# Mutating a nanobody against a START-like domain protein

The starting design is a nanobody that sits mainly by its CDR2 on a START-like domain-containing protein from Candidatus Karelsulcia muelleri.

Target sequence: MREKINFEFRMNSSIKILYNYISAPANMTEWFADNVIYLSNRYIFTWNGYEETCFLIKKKTDKYVRYRWEQDIDNLYYFELFLEKEKFTKNIYLIITDFAKKNEIEESKMWWENKIKILRKLLRL

Starting nanobody: QLQLVESGGGLVQAGGSMRLSCAASRNIRIYSMGWHRQAPGKQRELVAKIRVPMINYADSVKGRFTISRDNTKNTVYLQMNSLKVEDTAVYYCAAETDDSDYIYWGQGTQVTVSS

A model of the two together, with the target as the first chain:
Amino acid sequence: MREKINFEFRMNSSIKILYNYISAPANMTEWFADNVIYLSNRYIFTWNGYEETCFLIKKKTDKYVRYRWEQDIDNLYYFELFLEKEKFTKNIYLIITDFAKKNEIEESKMWWENKIKILRKLLRL
Amino acid sequence: QLQLVESGGGLVQAGGSMRLSCAASRNIRIYSMGWHRQAPGKQRELVAKIRVPMINYADSVKGRFTISRDNTKNTVYLQMNSLKVEDTAVYYCAAETDDSDYIYWGQGTQVTVSS
């Protein structure tokens, strides 16, 4: 049904800063959603009055966070934001894992690209 | 089986606003919910669809229509603003999952926009 997809984005920021932007509600409100409320392992995201609940499945400080949309509560789909520092170059990457139907992969890619564009703009300065 | 019941349709003047509701017989949190419409003599077309975290709108309604849902009330809404005569149609609530090509449909609600 849905296929696993991965996107890599080179980021001009530190692991510590980026981890806050992928995990803390206050920081996620700046790029991921218009408003973010966190309560009892639930993230409530708002976009133009449209609200969705997301569960925190797994995390490792300064490394990754894994989320599951409430729509996916009865299946194993998730999305994950993973931080990696390349050993040789010291470049920092944000690696996103998501799941999409074959005919929806392009839309999912565009959605993430738009979000990362906003995040990159925030992190330049 | 999931049952969907639309309400809120009726007659409205061009430029006006209307809100449609779709009540579901069971929890809608696992469904991708949407609205379609069918004008007289035309094929049914997508109007709006929630595919978490994305929302898709038909080009003809972007900026004028807003889809939303309230999972606690098992209800999906379509807020329609700046209505045009061309928006006249029967509006259908739709629900689908990732594991099936089947679409659950409501019986529809008539929206008529007069000039």
């Amino acid at each position: 049904m849905r296929e696993k997809i991965n996107f890599e984005f080179r980021m001009n920021s530190s692991i510590k800063i980026l981890y806050n932007y992928i995990s803390a509600p206050a920081n996620m409100t700046e790029w991921f959603a218009d408003n973010v409320i966190y309560l009892s392992n639930r993230y409530i995201f708002t976009w133009n009055g449209y609200e969705e609940t997301c569960f925190l499945i797994k995390k490792k400080t300064d490394k990754y966070v894994r989320y599951r949309w409430e729509q996916d509560i009865d299946n194993l789909y998730y999305f994950e934001l993973f931080l990696e520092k390349e050993k040789f170059t010291k470049n920092i990457y944000l690696i996103i894992t998501d799941f999409a139907k074959k005919n929806e992969i392009e839309e999912s890619k565009m959605w993430w690209e738009n979000k990362i564009k906003i995040l990159r703009k925030l992190l330049r300065l | 089986q999931l049952q969907l019941v639309e309400s809120g349709g009726g007659l409205v003047q061009a430029g006006g606003s209307m809100r449609l509701s779709c009540a579901a017989s069971r929890n809608i949190r696992i469904y991708s919910m949407g609205w379609h419409r069918q004008a007289p003599g035309k094929q049914r077309e997508l109007v709006a669809k929630i595919r978490v975290p994305m929302i898709n709108y038909a080009d003809s309604v972007k900026g004028r229509f807003t889809i939303s849902r309230d999972n606690t009330k098992n209800t999906v809404y379509l807020q329609m603003n700046s209505l045009k005569v061309e928006d006249t149609a029967v509006y259908y609530c739709a629900a689908e999952t990732d594991d099936s090509d089947y679409i659950y449909w409501g019986q529809g609600t008539q929206v008529t926009v007069s000039s």

Residues are numbered sequentially along each chain, without an antibody numbering scheme. All structures here are models, and every effect on binding is predicted from them rather than measured.

In CDR2, Pro53 nestles against target Trp47, Trp69 and Trp111, flanked by Val52 and Met54, while Ile50 and Ile55 lean on target Tyr50. Charged pairs surround this hydrophobic center: binder Arg51 reaches target Glu104 and Glu107 on a helix, and Asp98 in CDR3 meets target Arg2 and Lys101.

## V52L and D99F

The first candidate changes Val52, which rests on target Glu52 and Trp69, and Asp99 in CDR3, which grazes target Met1. The pair is computed to be unfavorable and is dropped. No reliable pose emerges, so there are no new contacts to read, and the two effects cannot be separated.

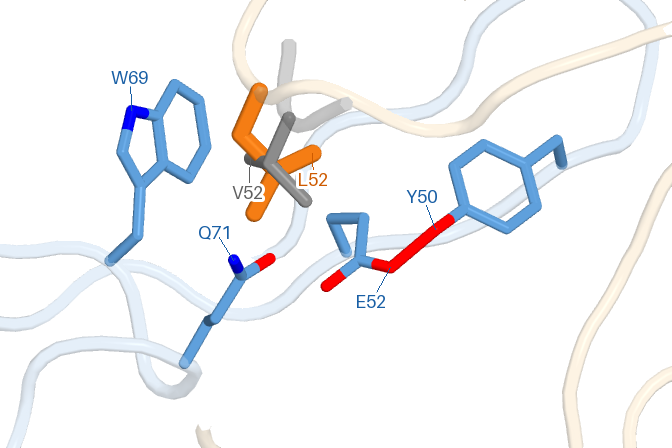
V52L is shown with target Tyr50, Glu52, Trp69 and Gln71, the old side chain in gray, the new one in orange and target residues in blue. The close-ups each come from a single predicted structure, whose polar contacts are dashed; the text follows the consensus of the predictions, so the two can differ.

## I28F

Ile28 lies in CDR1 and has no consistent contact with the target. Phenylalanine here is predicted to be neutral. The ring finds no steady partner either, which probably explains the indifference, and isoleucine stays.

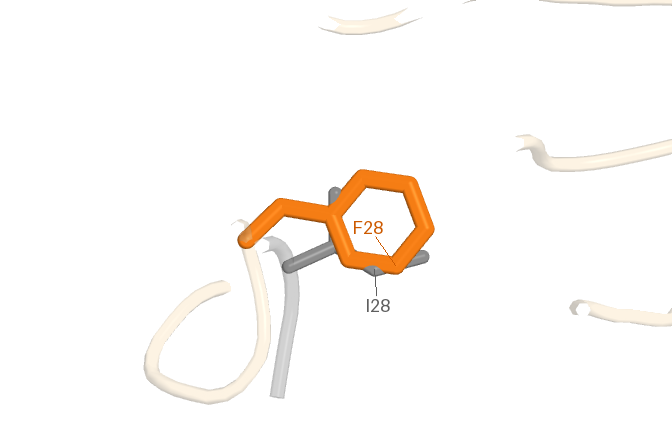
I28F is shown with no target residue near enough to draw.

## I50G

This mutation removes the CDR2 side chain of Ile50, which lies against target Tyr50. The candidate underperforms in silico and cannot be placed with confidence. Glycine plausibly gives up hydrophobic cover for the ring and may also loosen the binder's backbone.

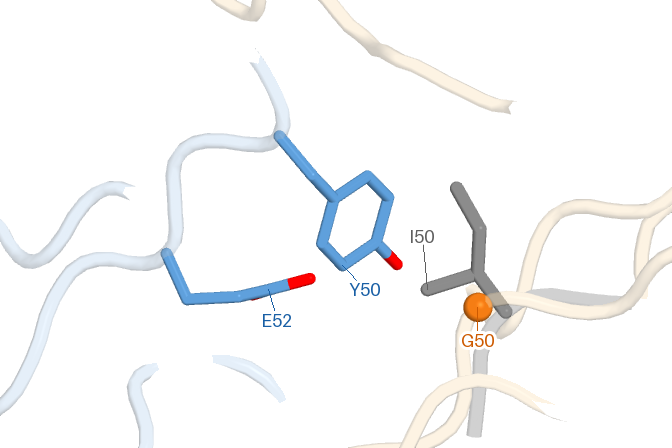
I50G is shown beside target Tyr50 and Glu52.

## S100M

Ser100 in CDR3 only brushes target Met1. Swapping it for methionine makes no appreciable computed difference. The longer side chain settles on nothing in the target, and the starting design remains the running best.

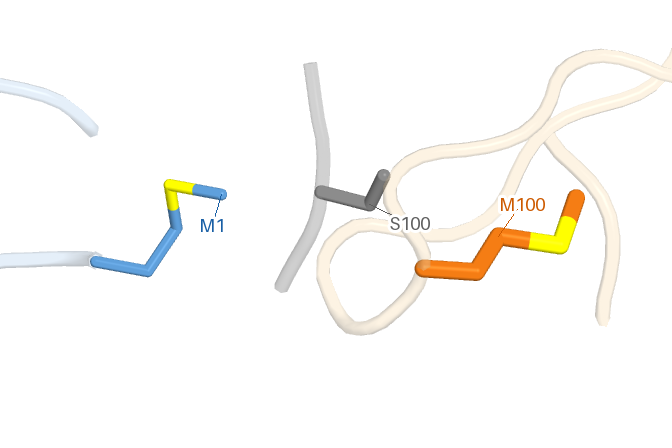
S100M is shown near target Met1.

## D98Q

Binder Asp98 forms salt bridges with target Arg2 and Lys101, but also lies near the like charge of target Asp72. Glutamine is predicted to be beneficial, and this candidate becomes the running best.

Gln98 lies against target Gln71 and hydrogen-bonds to it, while binder Ser32 loses its own bond there. Binder Glu96 now pairs with target Lys101, binder Lys49 pairs with target Glu104, and binder Arg51 bonds to target Ser108. The gain may reflect relief of charge repulsion, this wider rearrangement, or both.

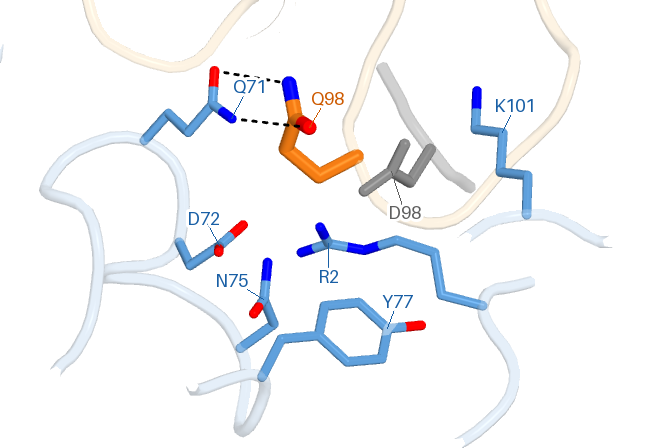
D98Q is shown among target Arg2, Gln71, Asp72 and Lys101.

## D99I

In the new running best, Asp99 skims target Met1 and Tyr77. Isoleucine is expected to neither help nor hurt. It does rest on target Asn75, but a hydrocarbon against a polar loop residue probably offers little, and it is not kept.

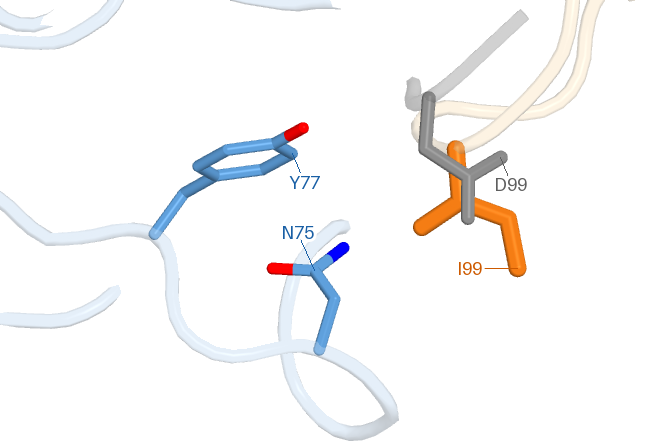
D99I is shown with target Asn75 and Tyr77.

## D99M

The same lightly engaged Asp99 now becomes methionine. The mutation is computed to be neutral, so aspartate stays. Met99 reaches target Asn75 and Tyr77, and binder Met54 picks up target Ser108. Extra contact at this edge seems to count for little.

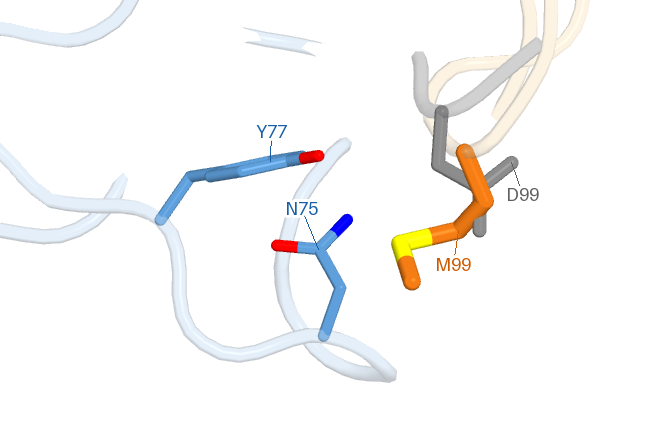
D99M is shown with target Asn75 and Tyr77.

## Q98W

Tryptophan replaces binder Gln98, the hydrogen-bonding partner of target Gln71. This is predicted to be deleterious. The indole lies on target Asn75 and Tyr77 instead, while target Gln71 regains its bond to binder Ser32 but loses touch with binder Val52. A smaller polar group may simply suit these polar surroundings better.

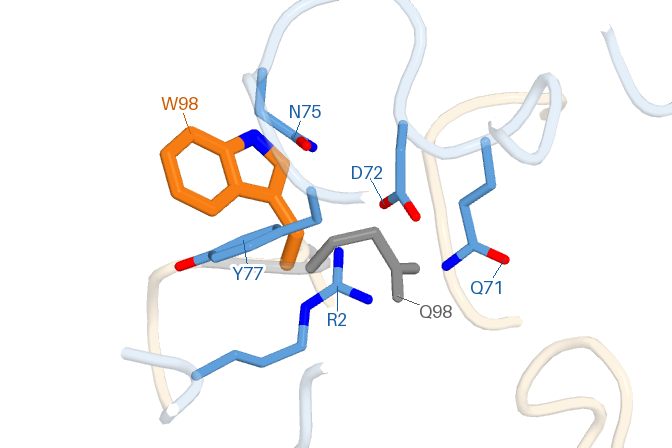
Q98W is shown among target Gln71, Asp72, Asn75 and Tyr77.

## R29T

Arg29 in CDR1 lies along target Glu70 and forms a salt bridge with it. The threonine candidate performs on a par with the running best in silico and is not adopted. Thr29 still touches that glutamate, and binder Tyr31 gains a backbone hydrogen bond to target Gln71. The bridge appears either dispensable or compensated.

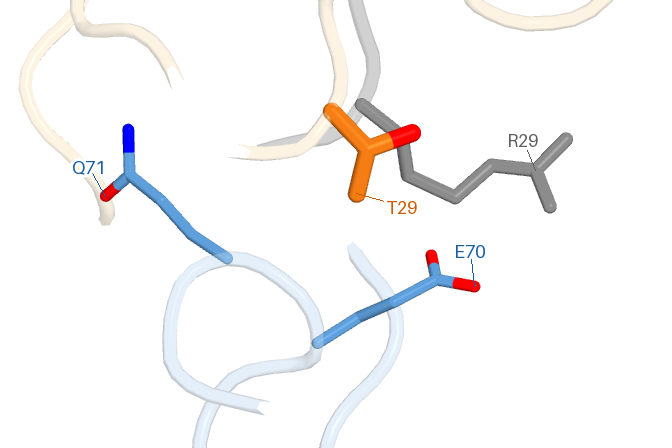
R29T is shown beside target Glu70 and Gln71.

## V52N

Binder Val52, now tucked against target Glu52, Trp69 and Gln71, becomes asparagine. The mutation is expected to hurt. With no dependable pose, I can only infer that an amide is a poor substitute for a compact hydrophobic group next to the tryptophan.

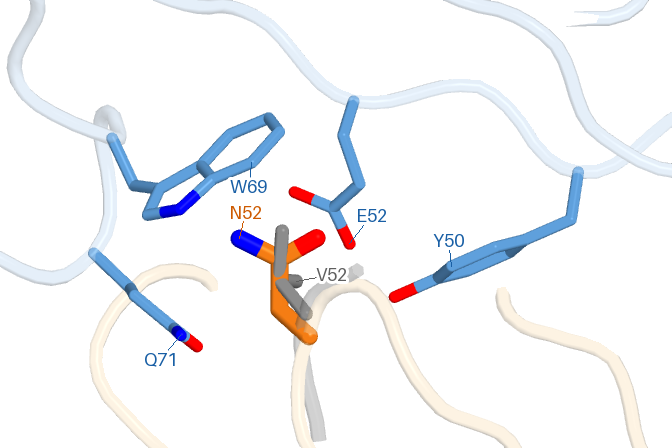
V52N is shown with target Tyr50, Glu52, Trp69 and Gln71.

## E96D

Glu96 in CDR3 pairs with target Lys101, and aspartate offers the same charge on a shorter arm. The predicted effect is neutral, leaving glutamate in place. Asp96 keeps the salt bridge, which may be what matters, though it sits near the negative charge of target Glu104. Binder Gln98 loses its bond to target Gln71, and binder Met54 gains contact with target Ser108.

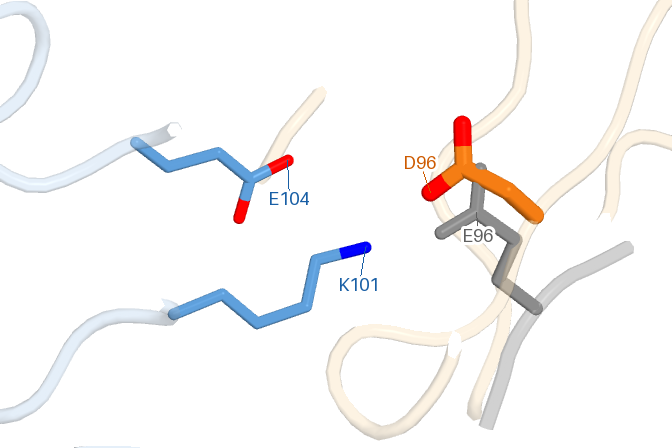
E96D is shown with target Lys101 and Glu104.

## S100W

In the running best, Ser100 hydrogen-bonds through its backbone to target Lys101. Tryptophan here is computed to be unfavorable. The bond disappears, leaving only a glancing contact with the lysine, perhaps because the bulky ring shifts the CDR3 backbone.

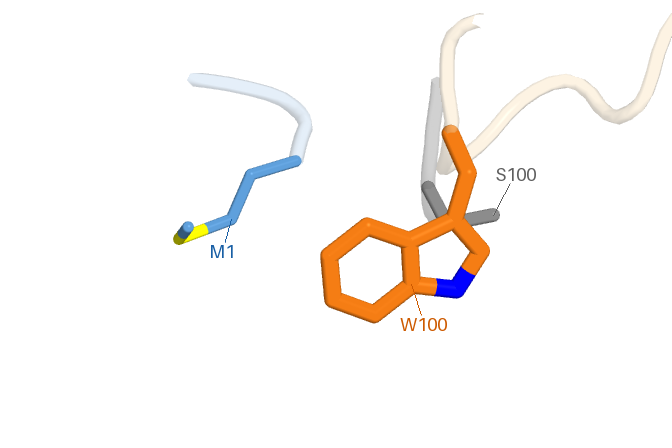
S100W is shown near target Met1.

## Y31R

Tyr31 in CDR1 makes only marginal contact with target Gln71. With arginine there, the candidate outperforms the running best in silico, so Y31R is carried forward alongside D98Q.

Arg31 forms a salt bridge with target Glu104 and lies against target Arg2 despite their like charges. Binder Lys49 switches from target Glu104 to Glu107, and binder Arg29 lets go of target Glu70. Fuller pairing with the acidic helix probably outweighs the costs.

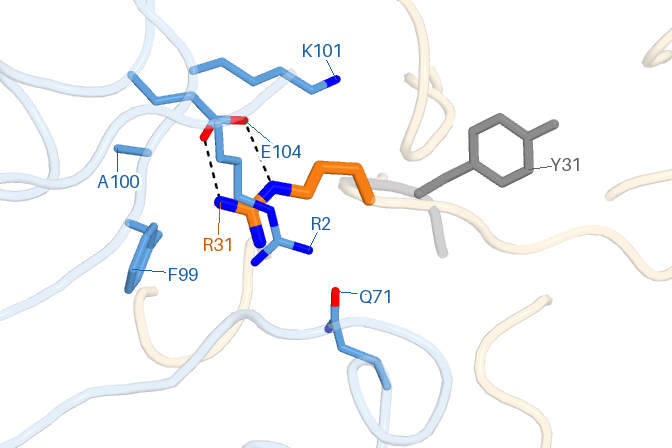
Y31R is shown with the old binder laid onto the new pose, among target Arg2, Gln71, Lys101 and Glu104.

## R51V and M54Q

Both mutations fall in CDR2. Arg51 bridges to target Glu104 and Glu107 and bonds to target Ser108, while Met54 covers target Glu107 and Trp111. Together the changes are predicted to be deleterious.

Val51 hardly reaches target Glu104, and Gln54 rests on target Ser108 and Trp111. Binder Lys49 swings back to target Glu104, and CDR3 loses hydrogen bonds to target Lys101 and Arg2. Losing the arginine's charge is a tempting explanation, but neither mutation is tested alone.

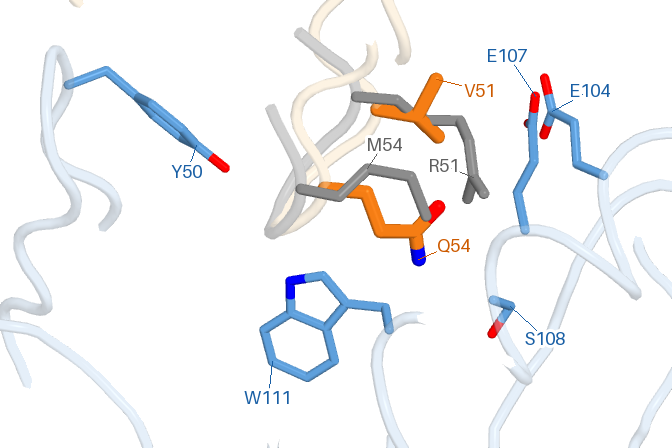
R51V and M54Q are shown with target Glu104, Glu107, Ser108 and Trp111.

## P53L

Leucine replaces binder Pro53 amid target Trp47, Trp69 and Trp111. This candidate underperforms in silico. Leu53 keeps those partners, adds target Phe32, Phe45 and Glu52, and makes a backbone hydrogen bond to target Trp111.

Its neighbors pay, however: binder Val52, Met54 and Ile55 lose their packing against target Glu52, Glu107 and Tyr50, respectively. Proline likely holds the loop in a shape that lets the whole segment fit.

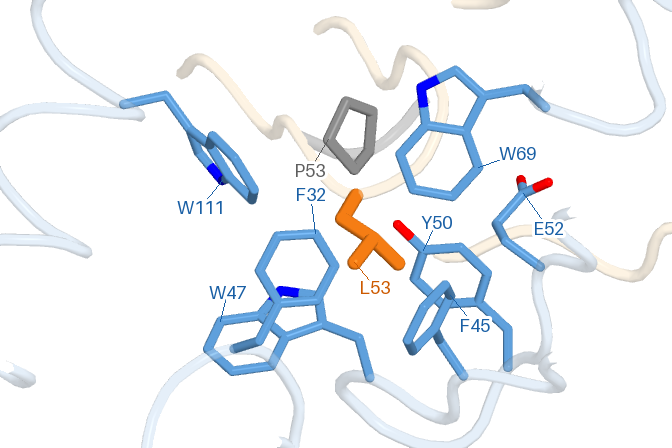
P53L is shown among target Phe32, Phe45, Trp47, Trp69 and Trp111.

## V52M

Binder Val52 contacts target Glu52, Trp69 and Gln71, and its backbone bonds to target Tyr50. Methionine in its place is computed to be unfavorable. Met52 lies against target Trp47, Tyr50 and Glu52, while binder Ile50 and Ile55 both come away from that tyrosine. Taken with the asparagine and leucine candidates, this suggests a site fitted to a small, branched hydrophobic residue.

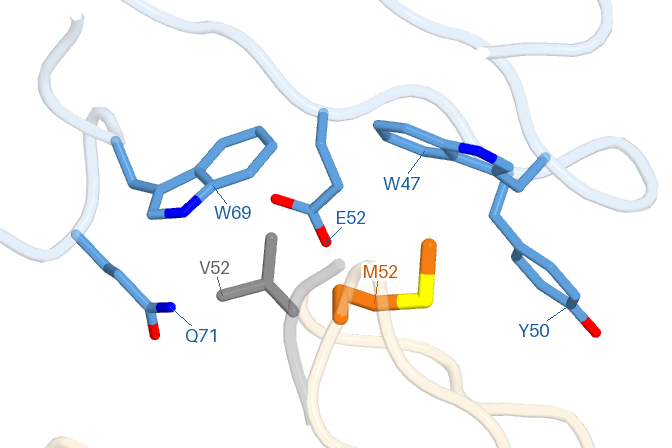
V52M is shown with target Trp47, Tyr50, Glu52 and Trp69.

## R31Q

Glutamine removes the charge of binder Arg31, which pairs with target Glu104 and sits close to target Arg2. The change is expected to hurt. Gln31 still touches target Arg2 and bonds to target Lys101, while binder Gln98 trades target Gln71 for Asp72 and Asn75. These hydrogen bonds apparently cannot replace the salt bridge, which supports charge as the useful feature of Arg31.

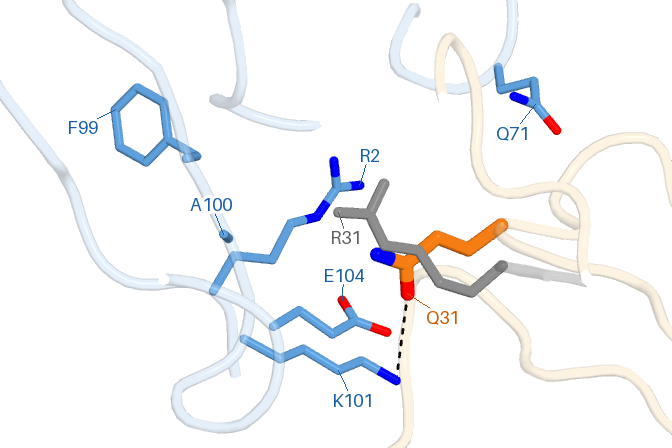
R31Q is shown with target Arg2, Lys101 and Glu104.

## I50V

Binder Ile50, against target Tyr50, is trimmed by one carbon. The mutation is predicted to be neutral, and the running best is unchanged. Valine still reaches the ring, so, given the glycine result, keeping a hydrophobic contact seems to matter more than its exact size.

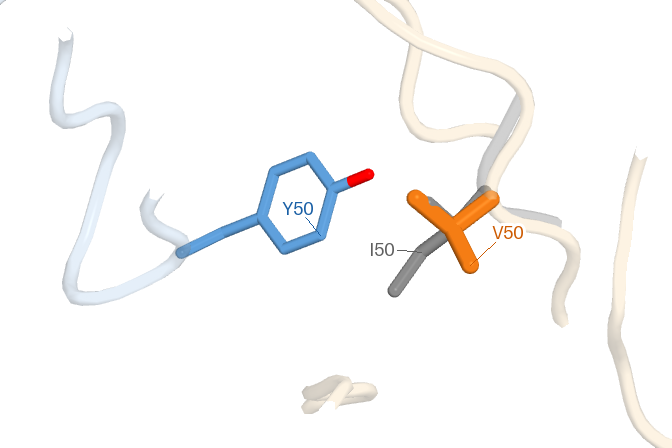
I50V is shown beside target Tyr50.

## M54L and Q98D

Binder Met54 rests on target Glu107 and Trp111, and binder Gln98 now hydrogen-bonds to target Arg2 and Gln71. Putting leucine at 54 and restoring aspartate at 98 is computed to be favorable, and both are kept.

Leu54 holds the same partners as methionine. Asp98 forms a salt bridge with target Arg2 and a backbone-to-backbone bond with target Met1, though it is again near target Asp72. Binder Asp101 gains a bridge to target Lys101, and binder Arg31 settles against target Glu104. Aspartate may suit the interface better now that Arg31 is present, or leucine may supply the gain; the candidate cannot tell us which.

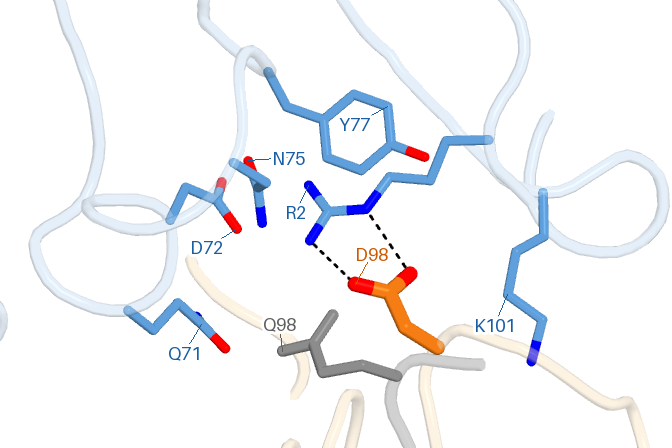
Q98D is shown among target Arg2, Gln71, Asp72 and Lys101.

## The design with Y31R and M54L

That candidate is the best overall. With position 98 back to aspartate, it differs from the start only by Y31R and M54L.

Final nanobody: QLQLVESGGGLVQAGGSMRLSCAASRNIRIRSMGWHRQAPGKQRELVAKIRVPLINYADSVKGRFTISRDNTKNTVYLQMNSLKVEDTAVYYCAAETDDSDYIYWGQGTQVTVSS

It outperforms the starting design by a wide margin in silico, although confidence in its modelled interface is only moderate.

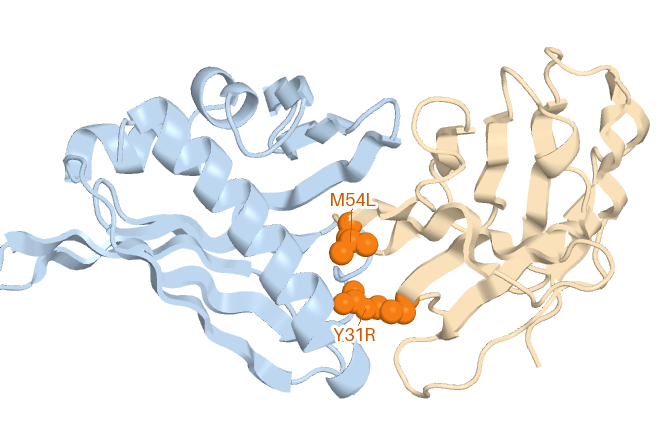
The final complex is shown with the target in pale blue, the binder in pale orange and the Y31R and M54L side chains as orange spheres.

## What this target wants from a binder

The predictions favor a compact hydrophobic CDR2 on the target's aromatic patch of Trp47, Tyr50, Trp69 and Trp111. On the binder, that means isoleucine or valine at 50, valine at 52, proline at 53, and leucine or methionine at 54. Binder Ile55 also contacts the patch but is never varied.

They also favor positive charge facing target Glu104 and Glu107. The evidence is clearest for binder Arg31, while the roles of binder Lys49 and Arg51 rest mainly on modelled contacts. CDR3 complements target Arg2 and Lys101 with acidic side chains and backbone hydrogen bonds. It accepts either acid at 96, and the choice between aspartate and glutamine at 98 may depend on the surrounding residues.

On the binder, the predictions argue against glycine at 50, a longer or polar residue at 52, leucine at 53, tryptophan at 98 or 100, and removing charge opposite the acidic helix. The single mutations tried at 28, 29 and 99 offer little. Added contact at one residue is not expected to help when it unseats the neighbors.